Interviewer: The target is a DUF3658 domain-containing protein from Paraburkholderia. Its site is a mostly helical surface with a few loop residues, and the starting design is a 94-residue minibinder.

The target sequence: MRKKRNEVDMADLQDDAPLTAEQLEAVSVLNEATLSQIDEAILRNVTKDWRKVAMVVGITMQQNALQVKGIPDVFYAQRVILLAEKGAIEAAGNLRRMRRCEIRLPPSDAEADHG

The starting binder: MKDKDLTIELLQEKDDYKAYNVKYKGYDVLMMIDKLDPDFYDVHSYILDSEGDIYRLDGFINLKKDKLVPSQGDDSEERQKLILKLFKKVIKNQ

Predicted starting complex, target first:
Amino acid sequence: MRKKRNEVDMADLQDDAPLTAEQLEAVSVLNEATLSQIDEAILRNVTKDWRKVAMVVGITMQQNALQVKGIPDVFYAQRVILLAEKGAIEAAGNLRRMRRCEIRLPPSDAEADHG
Amino acid sequence: MKDKDLTIELLQEKDDYKAYNVKYKGYDVLMMIDKLDPDFYDVHSYILDSEGDIYRLDGFINLKKDKLVPSQGDDSEERQKLILKLFKKVIKNQ
């Protein structure tokens, strides 16, 4: 407990805090429809301009709190990673540090063919 | 007129990040603040109360809505209100 209070520099250097055991259990039972709703909620807050991942996650959580109550920010950040891997969003920086990474919508399909 | 029950000490600052030690009415709070947008912040905090207990409370603060949404750790409504109050005092005194 006391070490966590004095670890301000460590928090800045480390990846986002992992899900707790209780949180892992809660997310393990989410079905694909719920996961898709979360992903869609995230995408509604991603723009063509670069935004910090933490900004997108925070806005999304404020908008979506009633549907997925008790689900922490790190789970939303994991969904962002998956969206970036699929090419649904572009990312710059370390996606495992949501406060140090930015995301945006990719170029249009015509622009994506540009190479 | 300063609030003599309130002490705010800047501990670290880089880019959009600031860390403070805040003492208020028997609480000793480490507050780590990332500014995400002019009115939107990510706050990580550790709260030491007068009984010696320590609570981690992280949340997103929307200043326009005067609202904290807990994001990880403790979710006590009392401690959420404390952190939002102290955050506003910290921002006001910058």
């Amino acid at each position: 407990m006391r070490k966590k209070r004095n670890e301000v520099d460590m928090a800045d250097l480390q990846d986002d805090a992992p899900l707790t055991a209780e949180q892992l259990e809660a997310v393990s039972v989410l079905n694909e429809a719920t996961l898709s709703q979360i992903d869609e909620a995230i995408l509604r807050n991603v723009t063509k301009d670069w935004r910090k991942v933490a900004m997108v996650v925070g806005i999304t959580m404020q908008q979506n709190a009633l549907q997925v109550k008790g689900i922490p920010d790190v789970f939303y950040a994991q969904r962002v990673i998956l969206l970036a891997e699929k090419g649904a969003i572009e990312a710059a920086g370390n996606l495992r540090r949501m406060r140090r990474c930015e995301i945006r919508l990719p170029p249009s399909d015509a622009e994506a063919d540009h190479g | 007129m300063k609030d003599k029950d309130l002490t705010i000490e800047l501990l670290q600052e880089k880019d959009d990040y600031k860390a403070y030690n805040v003492k208020y009415k028997g609480y000793d709070v480490l507050m780590m603040i990332d500014k995400l947008d002019p009115d939107f912040y990510d706050v990580h905090s550790y709260i030491l109360d007068s009984e010696g207990d320590i609570y981690r409370l992280d949340g997103f603060i929307n200043l326009k809505k005067d609202k904290l949404v807990p994001s990880q750790g403790d979710d006590s409504e009392e401690r959420q209100k404390l952190i939002l109050k102290l955050f506003k005092k910290v921002i006001k005194n910058q």

How do they meet?

Designer: Every structure and binding effect here is computed, not measured. The binder's strands lie against the site, with Leu36, Phe40 and Phe60 covering the target's helical stretch from Ala54 to Gln62. Binder Asp34 forms salt bridges with target Arg99 and Arg100, while binder Ser71 makes a backbone hydrogen bond with target Asp73.

Interviewer: The opening round is p.Tyr46Glu, on strand 4, where the tyrosine has no lasting contact with the target. What happens?

Designer: It is predicted to be beneficial, and Glu46 joins the current lead. The glutamate has no stable partner either, so the contacts don't explain the gain.

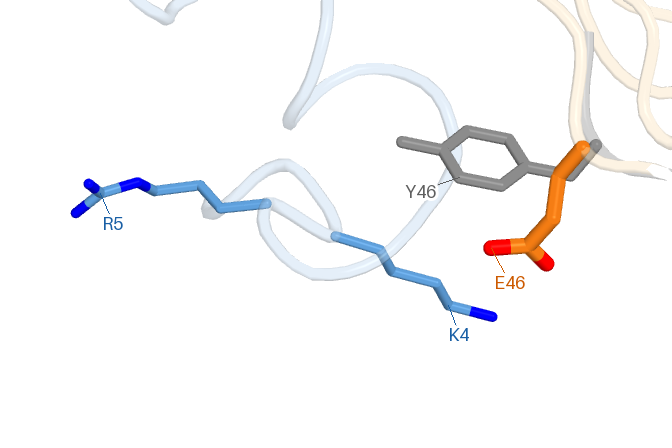
The p.Tyr46Glu substitution near target Lys4 and Arg5, with the old side chain gray, the new one orange and target residues blue. Throughout, dashed lines are the polar contacts of just the one model drawn; the discussion ignores those that don't recur across predictions.

Interviewer: Next is p.Phe60Trp/p.Lys67Trp. Binder Phe60, on strand 5, rests against target Ala54, Val57, Gly58, Met61 and Asp73; binder Lys67, on strand 6, grazes target Gln62 and Asn64.

Designer: Predicted binding is greatly reduced, so the pair is dropped. The model cannot place the binder reliably. Tryptophan may be too bulky at position 60, but either substitution could be responsible.

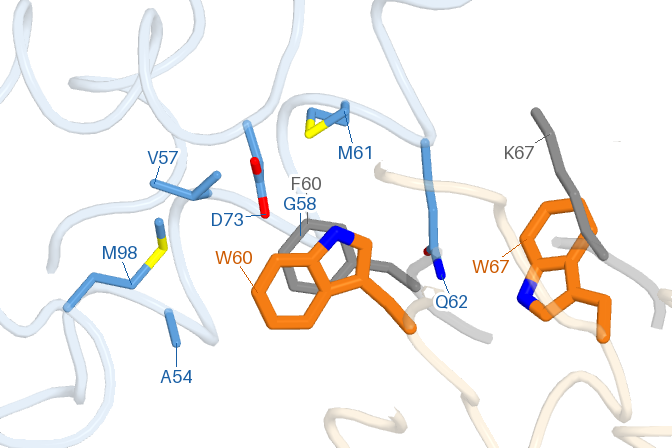
The p.Phe60Trp/p.Lys67Trp pair, with target Val57, Gly58, Met61 and Gln62.

Interviewer: What about p.Asn62Thr, on strand 5? The binder's asparagine touches and hydrogen-bonds to target Gln62.

Designer: It is predicted to be neutral, and the current lead keeps asparagine. Threonine also hydrogen-bonds to that glutamine, which suggests either small polar side chain can serve.

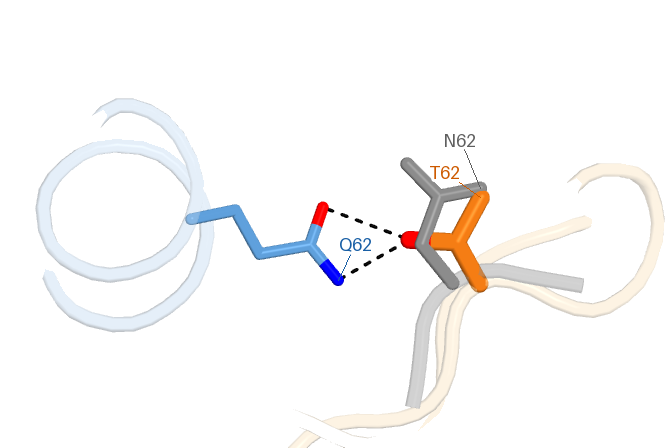
The p.Asn62Thr substitution beside target Gln62.

Interviewer: On strand 6 comes p.Pro70Ile/p.Gln72His. The proline brushes target Met61, and the glutamine hydrogen-bonds to target Gln23.

Designer: That design ranks far worse. Isoleucine still only brushes the methionine, while histidine makes glancing contacts without the hydrogen bond. Binder Asp34 also loses its salt bridge to target Arg99. These polar losses may explain the drop, though the substitutions aren't separated.

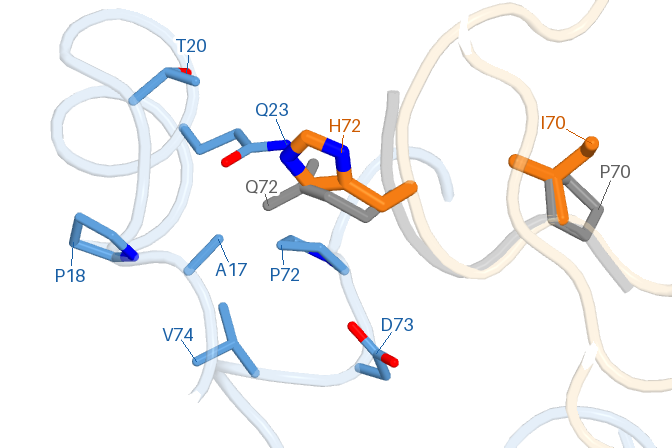
The p.Pro70Ile/p.Gln72His pair, with target Thr20, Gln23, Pro72 and Asp73.

Interviewer: And p.Asp37Tyr, on strand 3, where the aspartate lies against target Met55?

Designer: Predicted binding is essentially unchanged, so it isn't kept. Tyrosine reaches target Ile59 as well, but the binder shifts, and salt bridges are both gained and lost. The changes may simply cancel.

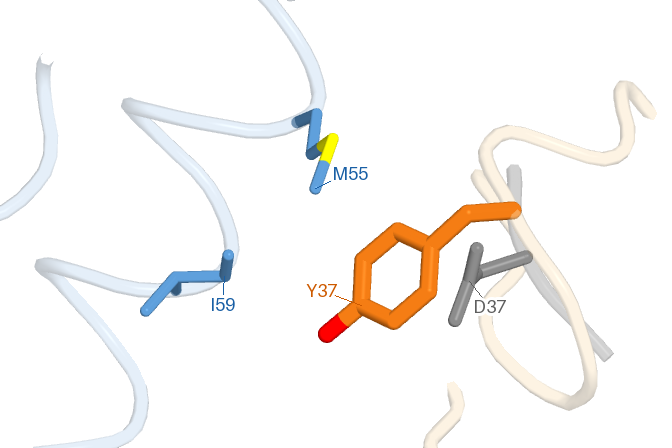
The p.Asp37Tyr substitution with target Met55 and Ile59.

Interviewer: Now p.Leu11Met/p.Phe60Tyr. The leucine, on strand 1, skims target Val8, and the phenylalanine covers the patch around target Gly58.

Designer: The pair is predicted to bind worse. Methionine remains peripheral. Tyrosine gains hydrogen bonds, including one to target Asp73, but gives up packing on target Val57 and Met61. That may be a poor trade on a largely nonpolar patch, although its effect isn't isolated.

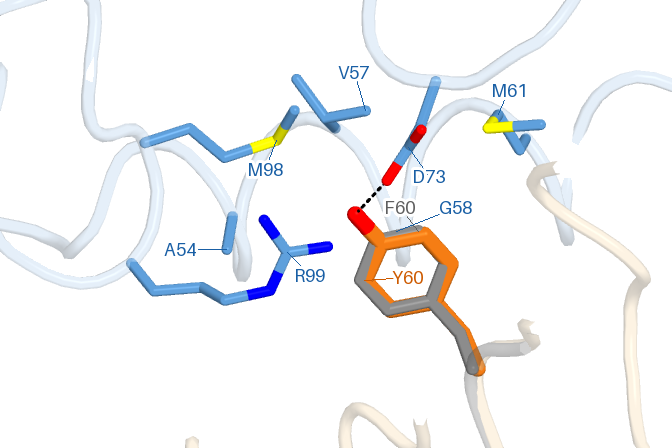
The p.Phe60Tyr substitution among target Ala54, Val57, Gly58, Met61 and Asp73.

Interviewer: How does p.His44Tyr fare? This strand 4 histidine hydrogen-bonds to target Arg99.

Designer: By the model, it is less likely to bind. Tyrosine leans on the arginine without the hydrogen bond, and binder Lys14 loses its salt bridge to target Asp12. The smaller ring probably positions a polar atom better.

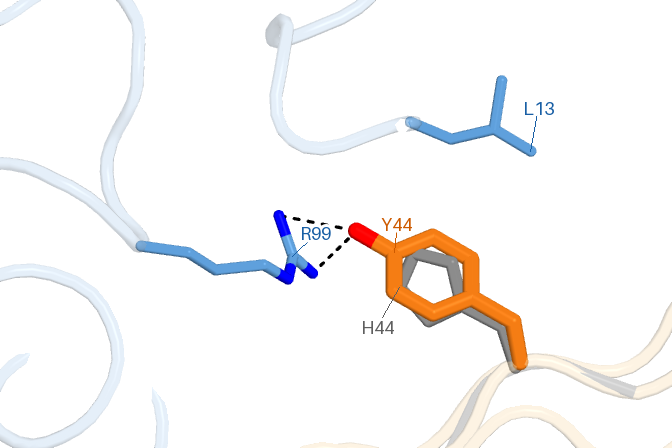
The p.His44Tyr substitution with target Leu13 and Arg99.

Interviewer: Then p.Gln72Tyr, on its own, replaces the hydrogen-bond partner of target Gln23.

Designer: It is predicted to be deleterious. Tyrosine contacts target Ala17 and Val74 and hydrogen-bonds to the backbone of target Pro18. Apparently these don't make up for the original bond.

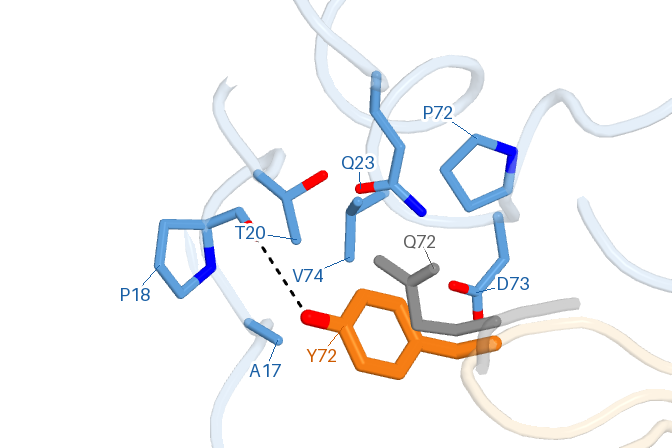
The p.Gln72Tyr substitution with target Ala17, Pro18, Gln23 and Val74.

Interviewer: What of p.Gln12Phe/p.Asp42Tyr? The glutamine, on strand 1, touches target Val8 and hydrogen-bonds to target Asp9. The aspartate, on strand 4, sits against target Arg99.

Designer: Predicted binding is sharply reduced. Both rings keep those neighbours, but the hydrogen bond disappears, as does a negative charge beside the arginine. Either loss could matter, despite new contacts elsewhere.

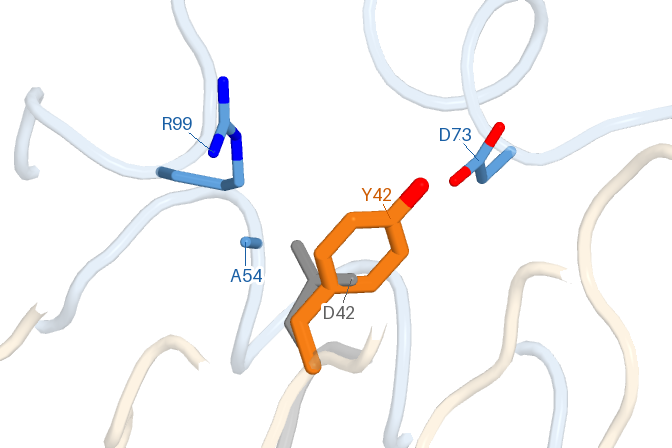
The p.Asp42Tyr substitution with target Ala54, Asp73 and Arg99.

Interviewer: This round is p.Gln72Met, putting a similarly sized side chain where the amide bonds to target Gln23.

Designer: It ranks worse. Methionine settles against target Ala17, Pro72 and Val74, without the hydrogen bond. With size nearly matched, polarity looks like the important difference.

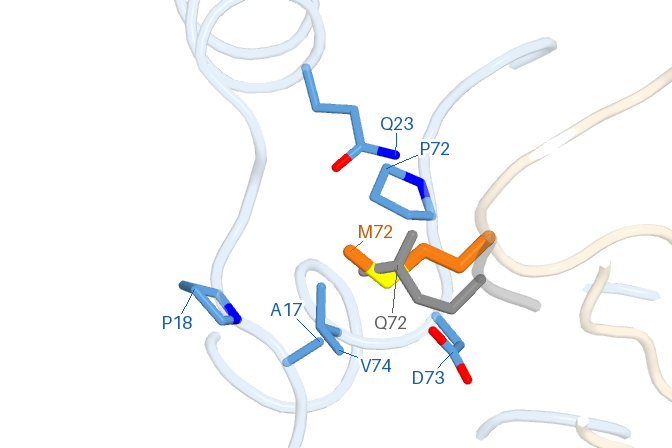
The p.Gln72Met substitution with target Ala17, Gln23, Pro72 and Val74.

Interviewer: And p.Gln72Pro, at that same partner of target Gln23?

Designer: It is predicted to bind far worse. Proline touches target Gln23, Pro72 and Val74, but its side chain cannot hydrogen-bond. The binder moves, and its Lys14 and Asp16 lose salt bridges. Proline may also distort the strand next to the backbone bond made by binder Ser71.

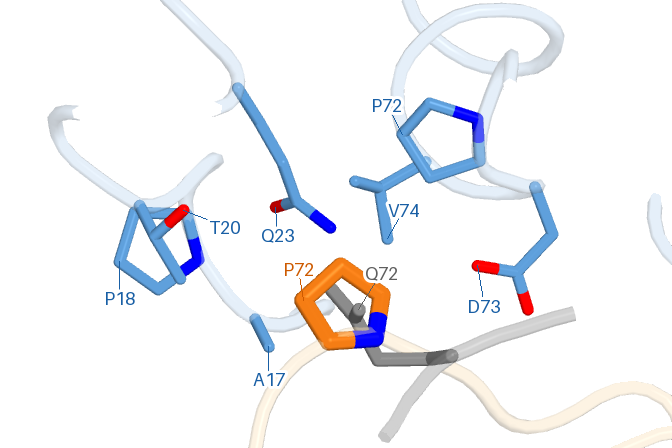
The p.Gln72Pro substitution with target Gln23, Pro72 and Val74.

Interviewer: On strand 4, p.Phe40Gln replaces a ring lying over target Met55, Gly58 and Ile59.

Designer: The model makes binding much less likely. Glutamine keeps target Met55 and hydrogen-bonds to target Gln62, but loses the other two contacts as the binder shifts. Glycine leaves a helix surface exposed, and a broad ring probably covers it better.

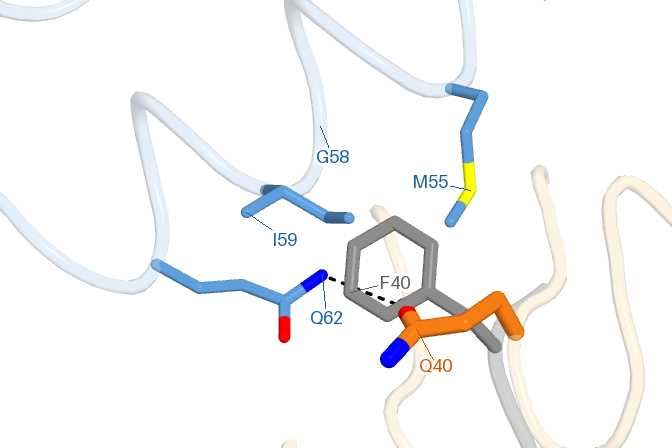
The p.Phe40Gln substitution with target Met55, Gly58, Ile59 and Gln62.

Interviewer: Next, p.Tyr17Ile/p.Leu30Pro. The tyrosine, on strand 2, just reaches target Val8, and the leucine, on strand 3, rests against it.

Designer: Together they rank far worse. Isoleucine meets target Met10, proline has no persistent contact, and the binder slides, separating its Asp34 from target Arg99. Proline lacks a backbone hydrogen for strand pairing, a plausible cause that this pair cannot establish.

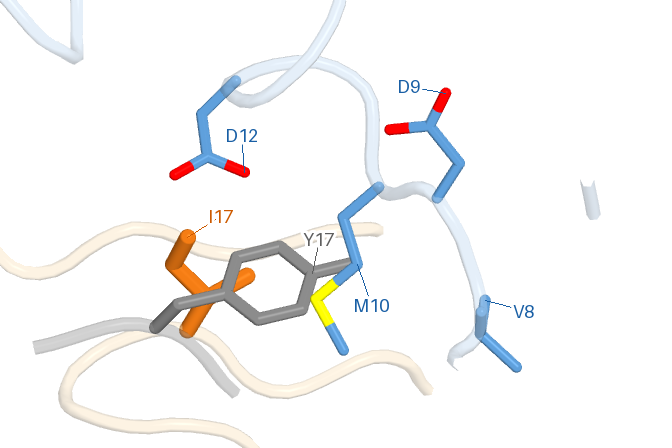
The p.Tyr17Ile substitution with target Val8 and Met10.

Interviewer: What about p.Leu36Phe/p.Gln72Asn? The leucine, on strand 3, contacts target Ala54 and Met55, and the glutamine bonds to target Gln23.

Designer: Predicted binding is improved, and both join Glu46 in the current lead. Phenylalanine keeps the leucine's contacts and adds target Lys52, though that lysine loses its salt bridge with binder Asp16. Asparagine preserves the hydrogen bond and lies against target Pro72. The broader ring, the shorter amide or both may help.

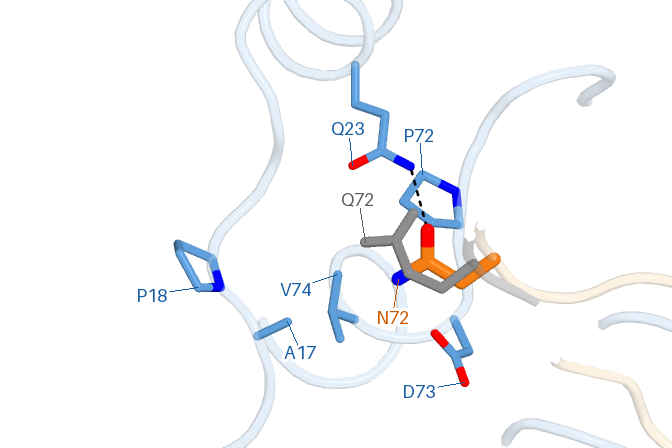
The p.Gln72Asn substitution with target Gln23 and Pro72.

Interviewer: Then p.Glu9Asp/p.Ile33His, on strands 1 and 3. Neither original residue consistently touches the target.

Designer: The pair is predicted to be strongly deleterious. Aspartate still has no steady partner, and histidine only grazes target Arg99. The binder shifts, and its Asn62 loses the hydrogen bond to target Gln62. The cause may be indirect, perhaps disturbed packing within the binder.

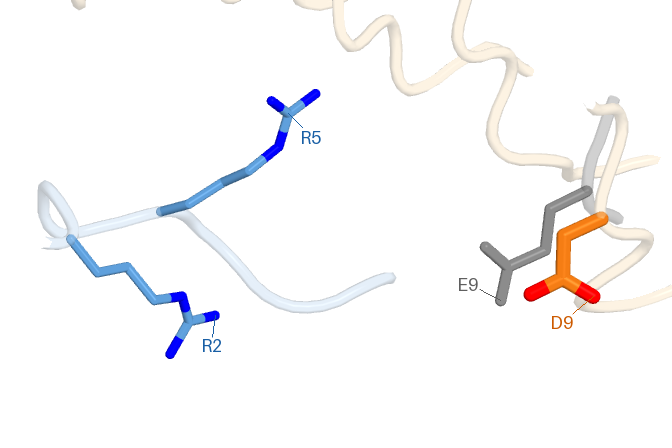
The p.Glu9Asp substitution with target Arg2 and Arg5.

Interviewer: On strand 5 comes p.Phe60Trp/p.Ile61Asp. The phenylalanine now contacts target Val57, Gly58, Met61 and Asp73, while the isoleucine brushes target Gln62.

Designer: It ranks far worse than the current lead. Tryptophan gains target Ala54 but loses target Val57 and Met61, aspartate makes only the same light contact, and the binder moves. An oversized ring would fit the earlier tryptophan result, but replacing a hydrophobic strand residue with a charge could also unsettle the fold.

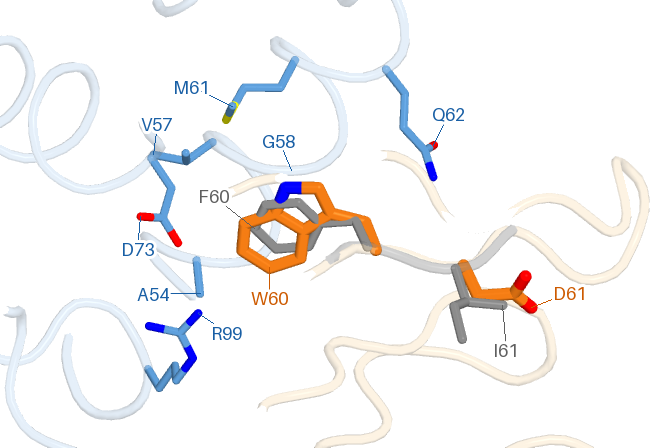
The p.Phe60Trp/p.Ile61Asp pair, with target Ala54, Val57, Gly58, Met61 and Gln62.

Interviewer: And p.Lys67Arg/p.Val69Ala, on strand 6? The lysine skims target Gln62, and the valine sits against it.

Designer: Predicted binding is reduced. Arginine finds no stable partner. Alanine still touches target Gln62, but the binder shifts and its Asn62 loses the hydrogen bond there. Valine's bulk may help seat this edge, though the arginine could contribute too.

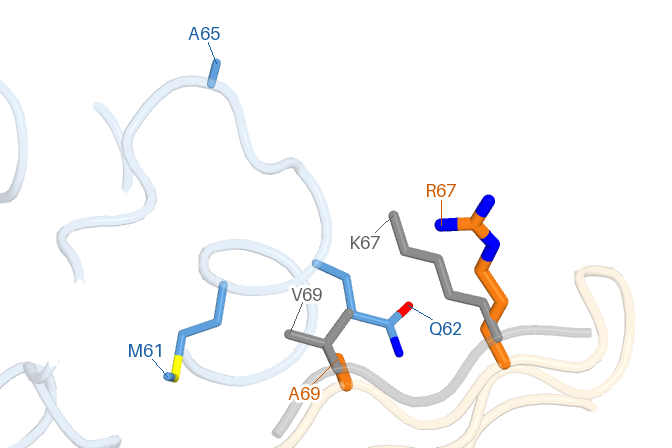
The p.Lys67Arg/p.Val69Ala pair, with target Met61, Gln62 and Ala65.

Interviewer: Which design comes out best overall?

Designer: The one carrying p.Leu36Phe/p.Tyr46Glu/p.Gln72Asn. It ranks far better than the start, and its interface is predicted with confidence.

Its sequence: MKDKDLTIELLQEKDDYKAYNVKYKGYDVLMMIDKFDPDFYDVHSEILDSEGDIYRLDGFINLKKDKLVPSNGDDSEERQKLILKLFKKVIKNQ

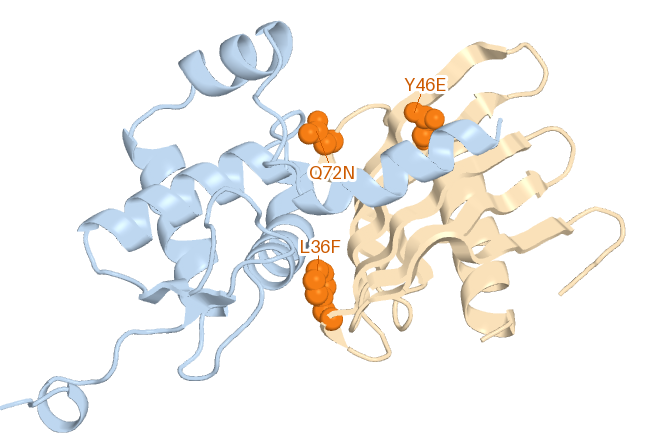
The whole final complex, with the target pale blue, the binder pale orange and side chains that differ from the start as orange spheres.

Interviewer: So what does this target want from a binder?

Designer: The predictions favor a hydrophobic centre, with phenylalanines at binder positions 36, 40 and 60 covering the target helix around Met55, Gly58 and Met61. The evidence is clearest for position 40, since the others change only in pairs.

Around that centre, they favor compact polar partners. Binder Asp34, Asp42 and His44 surround target Arg99. Asparagine or threonine at binder position 62 hydrogen-bonds to target Gln62, with binder Val69 alongside. Binder Ser71 pairs its backbone with target Asp73, and an amide at binder position 72 reaches target Gln23. Glutamate is also preferred to tyrosine at binder position 46, for no evident reason.

They disfavor trading the hydrogen bonds at positions 44 and 72 for extra packing, or making position 40 polar. Designs that enlarge the ring at position 60 or introduce strand prolines also rank worse, although most of those carry a second substitution that may share the blame.